The target is the IrrE N-terminal-like domain-containing protein.

Target sequence: MNCVKCIKFEADKIIKKYVNELGYLDPMLIVKNLKRVHFSIEPLSDSVNGFYNYISPNKQMIIINSNLSEEEFNFTLFHELGHYFLGHKDKLLLNSSFTMNLKEEYQADLFATYMYMNYKDINQSKDICIYPKRISELKEKF

Starting minibinder sequence: MEPDLALVAGPKSPDTFYVYVFNFDENRVVFQGDVSREELLEMAERFLAAGHDFVLSKRRVRR

A model of the two together, with the target as the first chain:
Amino acid sequence: MNCVKCIKFEADKIIKKYVNELGYLDPMLIVKNLKRVHFSIEPLSDSVNGFYNYISPNKQMIIINSNLSEEEFNFTLFHELGHYFLGHKDKLLLNSSFTMNLKEEYQADLFATYMYMNYKDINQSKDICIYPKRISELKEKF
Amino acid sequence: MEPDLALVAGPKSPDTFYVYVFNFDENRVVFQGDVSREELLEMAERFLAAGHDFVLSKRRVRR
């Protein structure tokens, strides 16, 4: 179960690893250090921000749309990293109805929100942080 | 030699999927588009017959 406290605990492990070693938090560095994850930035459809997909332990993918603003890019990358770190291995189901995994998406948003808060605090000093409307409610969970 | 490809599909609307094809040798997306369910099944058959991977994700295509 990936409750808010569990998500915070997992995220804190990652934050400590990178901040203790490097003094900053960079989602690009995090994803590039995942040896089993193929990462690419692509000019995807405007309706798509990014993907995380798990085929097998050595064939995992994170794809981020190149048309995102810097803030959207970093938040989206943290969201897809959330799927990876929280173990969201939803796989192919061939059926006639589509059911989005809302639980996993909510958990990935929580992960991304917490990571993004820390990213801003650590990397960008005391500048005013403008959060997307969706994120403002989630940040209050921490 | 055959490239190492994966066809990845995610639901976009009830009868439409967003798909992309990833090339693991080049580490990039080599195709993308919106397809119907019928088109997706045809593509999946061709990819699997060619020995490539196919993934249908339950995750949202758009955030």

Every structure and binding outcome described here is computed, not measured in an experiment.

## Step 1: D53F + V61E

The binder mutations D53F + V61E are strongly disfavored by the calculation, and the starting sequence remains the working design. Binder Asp53, on strand 4, lies against target Ile55 and forms a salt bridge with target Lys59, while binder Val61 touches target Val48. The variant cannot be placed reliably on the target. Losing the charge pair or bringing a carboxylate to a nonpolar contact could each be responsible.

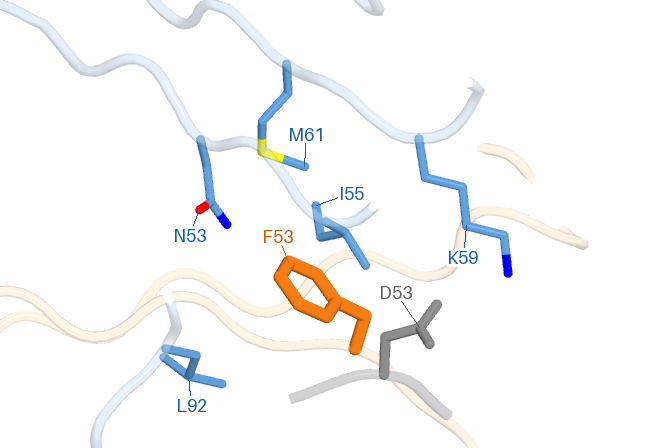
D53F near target Ile55 and Lys59, with the old side chain in gray, the new one in orange and target residues in blue. The close-ups each come from a single predicted structure, whose polar contacts are dashed; the discussion ignores those that don't recur across predictions.

## Step 2: Y20M + V29H

Y20M + V29H underperforms in silico and is dropped. Binder Tyr20 rests against target Phe51 and Ile63 and hydrogen-bonds to Asn53. Binder Val29 contacts target Glu42 and Ile63, with a backbone hydrogen bond to Glu42. The variant's binding mode is uncertain, but methionine lacks the ring and hydroxyl of tyrosine, and histidine may be too polar beside Ile63.

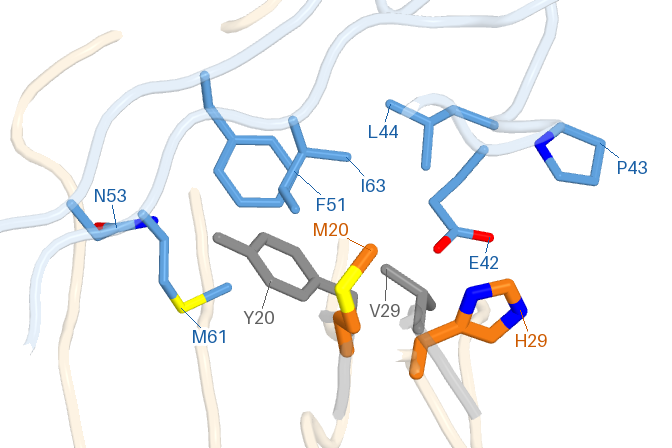
Y20M and V29H with target Glu42, Phe51, Asn53 and Ile63.

## Step 3: R59T + R63A

The calculation disfavors R59T + R63A, so neither mutation is kept. Binder Arg59 forms a salt bridge with target Glu104, whereas binder Arg63 only grazes target Asn49 and Arg134. Removing the salt bridge seems the likelier cost, although there is no dependable model of the new complex.

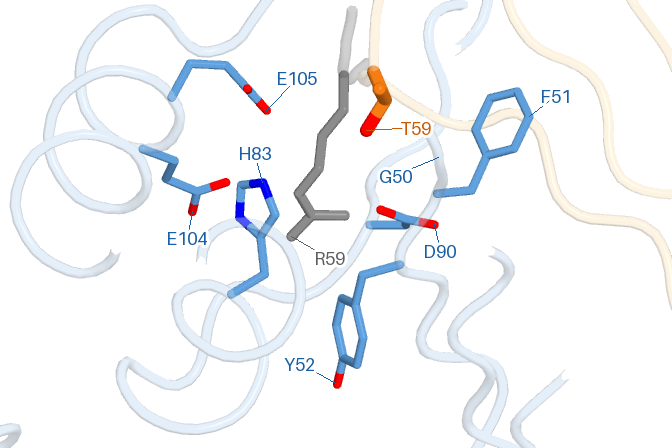
R59T with target Tyr52, Glu104 and Glu105.

## Step 4: K58N + R63Q

K58N + R63Q is favored by the calculation and becomes the working design. Binder Lys58 only skims target Asp90, Lys91, Met100 and Asn101, while the shorter Asn58 settles against target Leu93. Binder position 63 stays peripheral, with glutamine brushing target Ser47 and Asn49. Removing positive charges near target Lys91 and Arg134 may help, but the two contributions cannot be separated.

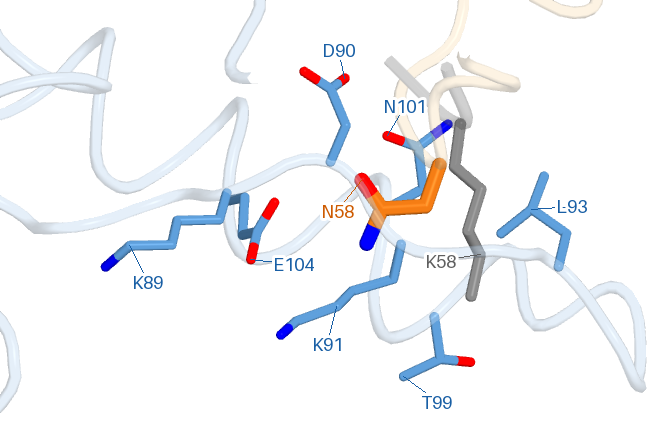
K58N with target Asp90, Lys91 and Leu93.

## Step 5: Y20F + V29L + R62Y

In silico, Y20F + V29L + R62Y underperforms the working design and is set aside. Binder Tyr20 contacts target Phe51, Asn53, Met61 and Ile63; phenylalanine retains only Phe51 and cannot make the hydrogen bond to Asn53. Binder Leu29 preserves the contacts of valine. Binder Tyr62 removes a like-charge approach to target Arg134 but makes only glancing contacts. The losses at position 20 offer a plausible explanation.

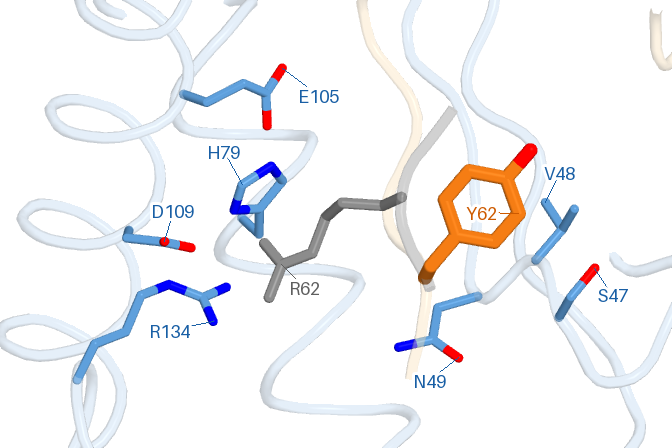
R62Y with target Ser47, Val48, Asn49 and Arg134.

## Step 6: Y20M + Q32M + N58K

Y20M + Q32M + N58K underperforms by a wide margin in silico and is discarded. Binder Gln32 hydrogen-bonds to the backbone of target Pro43 and Ser45, a role methionine is poorly equipped to fill. The variant also gives up binder Tyr20 and the Asn58 that meets target Leu93. No reliable arrangement of the complex emerges, so any of these changes may contribute.

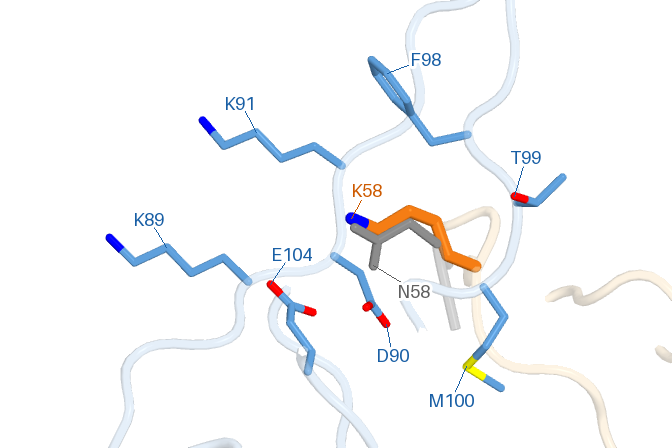
N58K with target Asp90, Lys91 and Met100.

## Step 7: G10Y + V29L

G10Y + V29L outperforms the working design in silico, and both mutations are carried forward. Binder Gly10, on strand 1, has no consistent target contact. Tyr10 hydrogen-bonds to target Ser45, including its backbone, and lays its ring against Val48 and Phe51. Binder Leu29 keeps the contacts with target Glu42 and Ile63.

The binder also shifts: its Val8 gains target Phe51 and Met61, its Tyr20 gains Leu44, and its Tyr18 leaves Val48 and Phe51. Tyrosine plausibly suits this mixed polar and nonpolar patch, though its effect is not isolated from that of leucine.

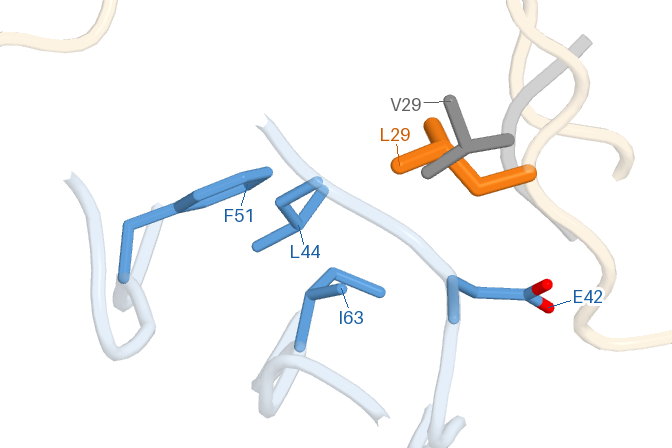
V29L with target Glu42, Leu44, Phe51 and Ile63.

## Step 8: N27H + R37K

The calculation heavily disfavors N27H + R37K, leaving the working design unchanged. Binder His27 reproduces the hydrogen bonds of asparagine to target His38 and Ser40. On the binder helix, Arg37 hydrogen-bonds to the backbone of target Leu94, whereas Lys37 leans on target Phe98 instead. That lost bond may matter, as may a new approach of binder Arg60 to target Arg134, but the contacts do not fully explain so large a drop.

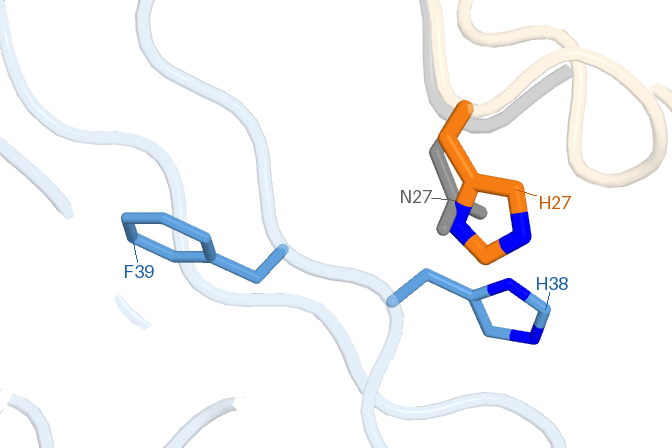
N27H with target His38 and Phe39.

## Step 9: F17V + R37H + R59L

F17V + R37H + R59L is disfavored by the calculation and is not retained. Binder Phe17 contacts target Phe98 and binder Arg37 bonds to the target Leu94 backbone, but neither smaller replacement engages the target consistently. Binder position 59 trades target His83 and Glu105 for Phe51. As the binder moves, its Tyr10 loses the bond to the target Ser45 backbone, suggesting a cost spread across the interface.

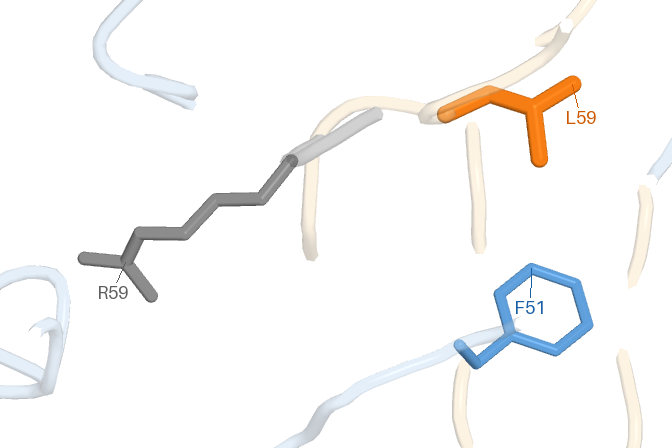
R59L beside target Phe51, with the old binder superimposed on the new pose.

## Step 10: Y18F + R59G

With Y18F + R59G the binder underperforms in silico, and the working design stands. Binder position 18 moves from target Ser45 to Val48, and binder Gly59 makes only faint contact with target Met100 and Glu105. Despite some gains elsewhere, binder Tyr10 loses target Val48 and its bond to the Ser45 backbone. The penalty may therefore be partly indirect.

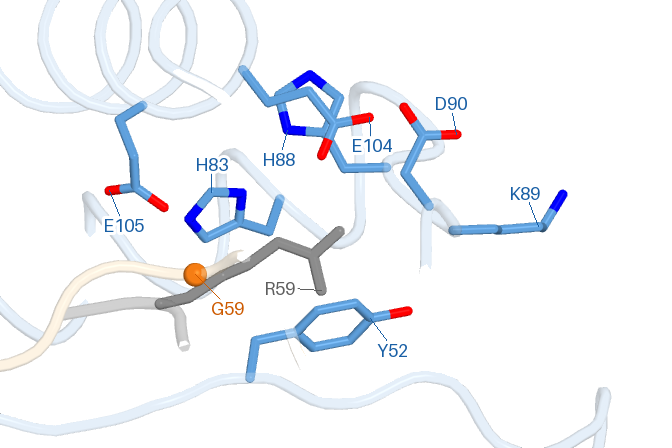
R59G with target Tyr52, His83 and Glu105.

## Step 11: L41F + R62Y

L41F + R62Y is sharply disfavored by the calculation and is dropped. Binder Leu41, on the helix, sits against target Leu94, and the bulkier phenylalanine fails to hold that contact. Binder position 62 exchanges a backbone hydrogen bond to target Arg134 for packing against Asn49 and Phe75. The new aromatic contacts apparently do not repay these losses.

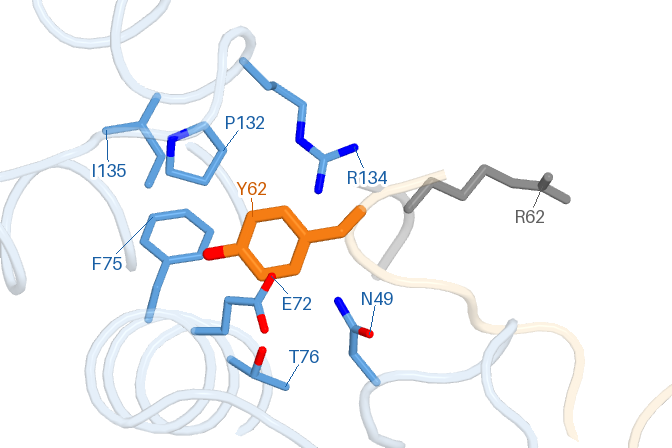
R62Y with target Asn49, Phe75 and Arg134.

## Step 12: D4E + R59A

The calculation favors D4E + R59A, and both mutations enter the working design. Binder Asp4 forms a salt bridge with target Lys59, which Glu4 scarcely reaches. Binder Arg59 lies along target His83 and Glu105, while Ala59 meets Val48. Alanine suits that nonpolar neighbor, but the contacts do not readily explain the gain, since a salt bridge disappears and binder Arg60 approaches the like charge of target Arg134.

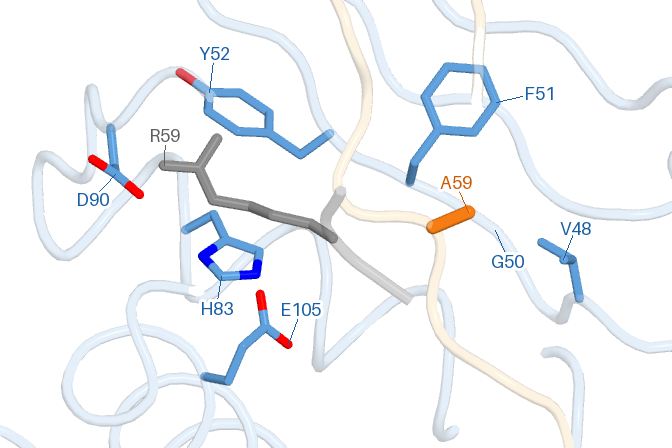
R59A with target Val48, His83 and Glu105.

## Step 13: Y20F + L29V + N58E

Y20F + L29V + N58E greatly underperforms in silico and is not adopted. Binder position 20 moves from target Leu44 to Phe51, Met61 and Ile63, while binder Val29 keeps the partners of leucine. Binder Asn58 hydrogen-bonds to target Glu105; Glu58 turns instead to Phe98 and Thr99, perhaps because the two carboxylates repel. The binder repositions and its Tyr10 loses packing and a hydrogen bond at target Ser45, which may add to the cost.

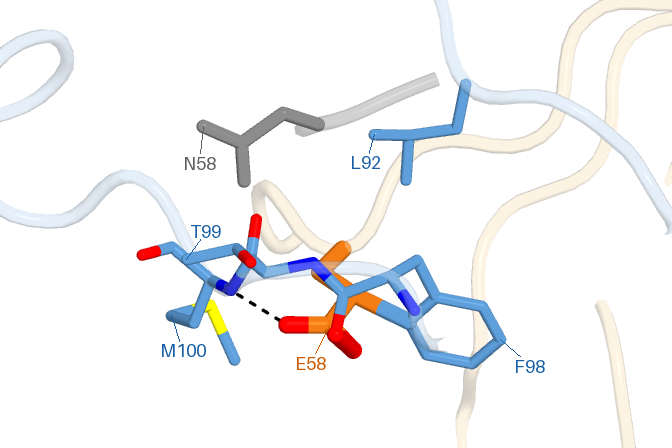
N58E near target Phe98, Thr99 and Met100, with the old binder superimposed on the new pose.

## Step 14: F24D + L29F

The pair F24D + L29F is strongly disfavored by the calculation and is discarded. Binder Phe24 nestles among target His38, Lys59 and Met61, with a backbone hydrogen bond to His38. The variant has no trustworthy placement. Aspartate probably cannot replace the broad surface of the ring, even with a lysine nearby, and binder Phe29 may crowd target Glu42 and Ile63.

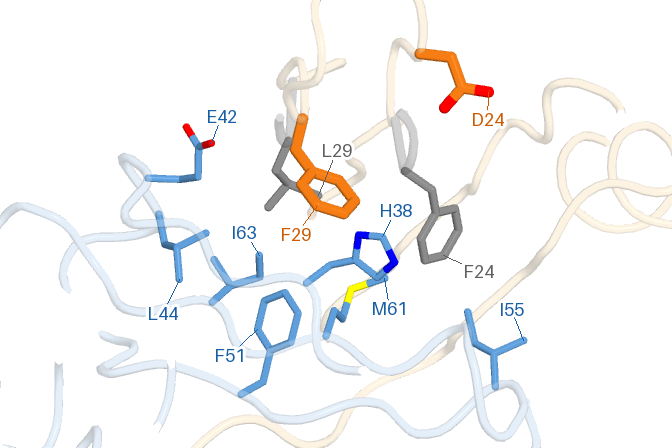
L29F and F24D near target His38, Glu42, Met61 and Ile63, with the variant overlaid on the earlier design's pose.

## Step 15: S57A + A59R + V61L

S57A + A59R + V61L outperforms the working design in silico and replaces it. Binder Ala57 keeps the contact with target Phe51 but gives up the serine hydrogen bond to Asn53. The backbones of binder Leu56 and Asn58 now bond to Asn53, and Leu56 gains target Leu93. Binder Arg59 contacts target Val48 as alanine does, and binder Leu61 remains marginal. Removing the hydroxyl may free Asn53 to engage the binder backbone, though no mutation is tested alone.

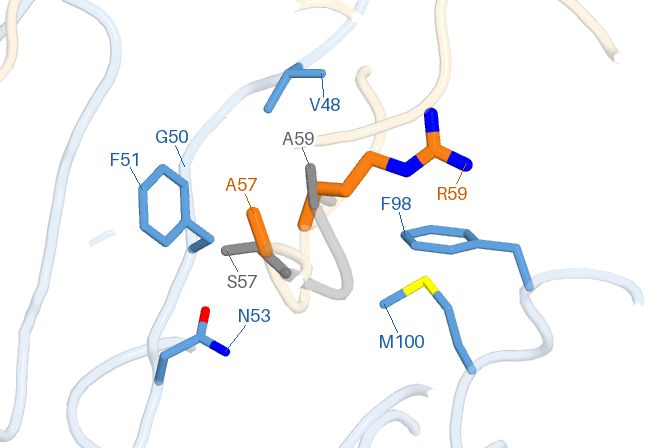
A59R and S57A with target Val48, Phe51 and Asn53.

## Step 16: L29A + N58R

The calculation disfavors L29A + N58R, and neither is carried forward. Binder Ala29 retains target Glu42 but loses the leucine contacts with Phe51 and Ile63. Binder Arg58 gains salt bridges to target Glu104 and Glu105 and a backbone bond with Tyr52, while binder Leu56 loses its bond to target Asn53. Charge pairs carry a desolvation cost, and here they may fail to offset the lost hydrophobic packing.

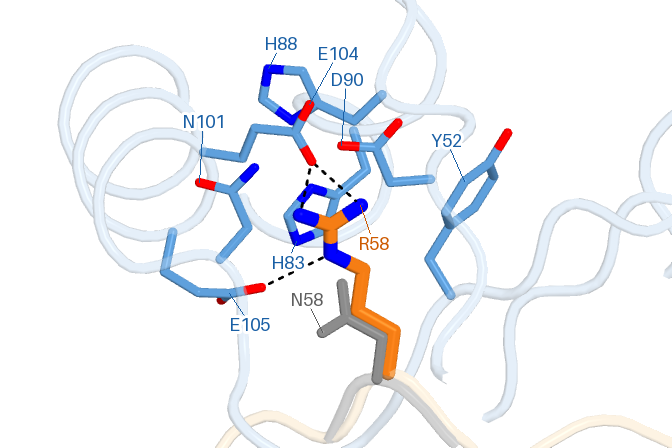
N58R with target Tyr52, His83, Glu104 and Glu105.

## Step 17: L29P + A57R

In silico, L29P + A57R underperforms severely and is set aside. The complex cannot be modelled with confidence. Proline lacks an amide hydrogen and fits strands poorly, so it could disrupt the backbone bond from binder position 29 to target Glu42. Arginine may also be too large where binder Ala57 meets target Phe51.

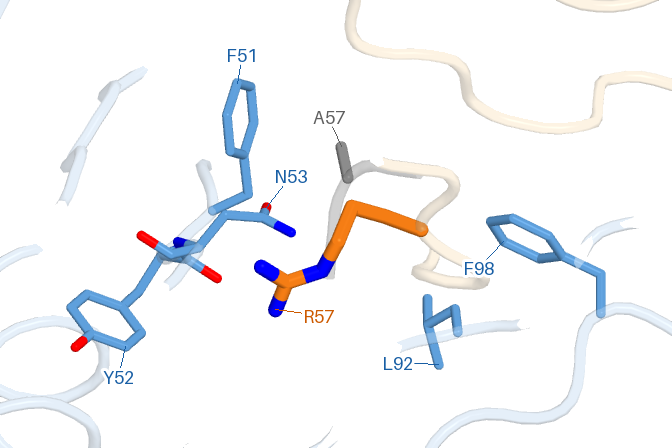
A57R near target Phe51, Tyr52 and Asn53, with the variant overlaid on the earlier design's pose.

## Step 18: F24H + L41K

F24H + L41K is heavily disfavored by the calculation, so the working design is retained. Histidine offers a smaller, more polar ring where binder Phe24 meets target His38, Lys59 and Met61. Lysine introduces a charge where binder Leu41 covers target Leu94. Both plausibly erode nonpolar packing, although the variant yields no reliable complex to inspect.

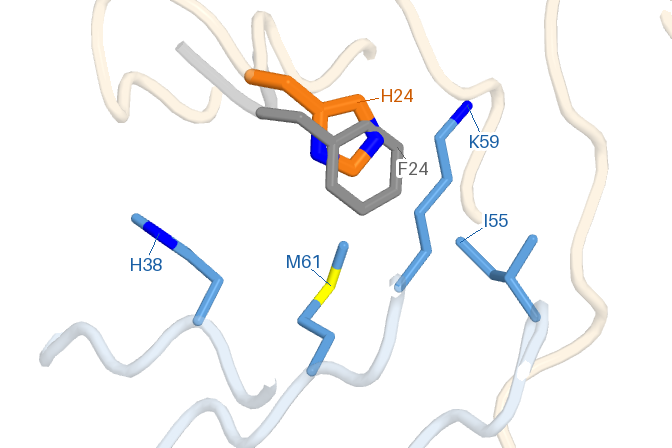
F24H with target His38, Ile55, Lys59 and Met61.

## Final design and target preferences

The best design overall comes from step 15. It far outperforms the start in silico and has a confidently predicted interface. It carries D4E + G10Y + V29L + S57A + K58N + V61L + R63Q, with position 59 back at its original arginine.

Final sequence: MEPELALVAYPKSPDTFYVYVFNFDENRLVFQGDVSREELLEMAERFLAAGHDFVLANRRLRQ

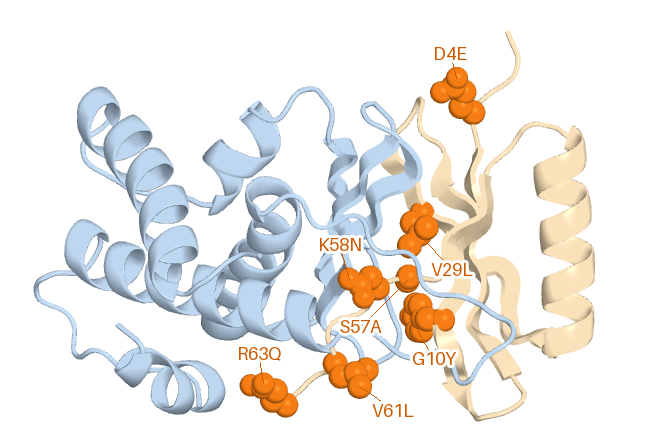
The final complex, with the target in pale blue, the binder in pale orange and side chains that differ from the start as orange spheres.

The predictions favor a binder sheet with an aromatic and aliphatic face. Binder Val8, Phe22, Phe24 and Leu29 together cover target His38, Phe51, Met61 and Ile63. Binder Tyr10, Tyr18 and Tyr20 meet the target around Leu44 and Ser45, with Tyr10 supplying both packing and a hydrogen bond. Position 29 appears to suit a medium aliphatic residue whose backbone can bond to target Glu42. Binder Asn27 and Asp53 add polar links to target His38 and Lys59, respectively.

Around target Leu94, the favored arrangement is a nonpolar cluster of binder Phe17, Leu40, Leu41 and Leu56, with Arg37 bonding to the target backbone. In the binder's C-terminal loop, the predictions favor small, neutral residues at 57 and 58, where the nearby backbone engages target Asn53. Binder Arg60 and Arg62 pair with target Asp109 and Glu72 in the final model, while positions 61 and 63 stay peripheral.

The predictions argue against replacing binder Tyr20 with methionine or phenylalanine, making Phe24 polar, putting phenylalanine or lysine at 41, charging position 58, or exchanging Arg37 or Arg62. Alanine, histidine, phenylalanine and proline at 29 likewise appear only in disfavored variants. Each of these changes comes with other mutations, so the individual preferences remain inferences. Overall, the calculation favors added contacts that leave the existing hydrophobic patches covered.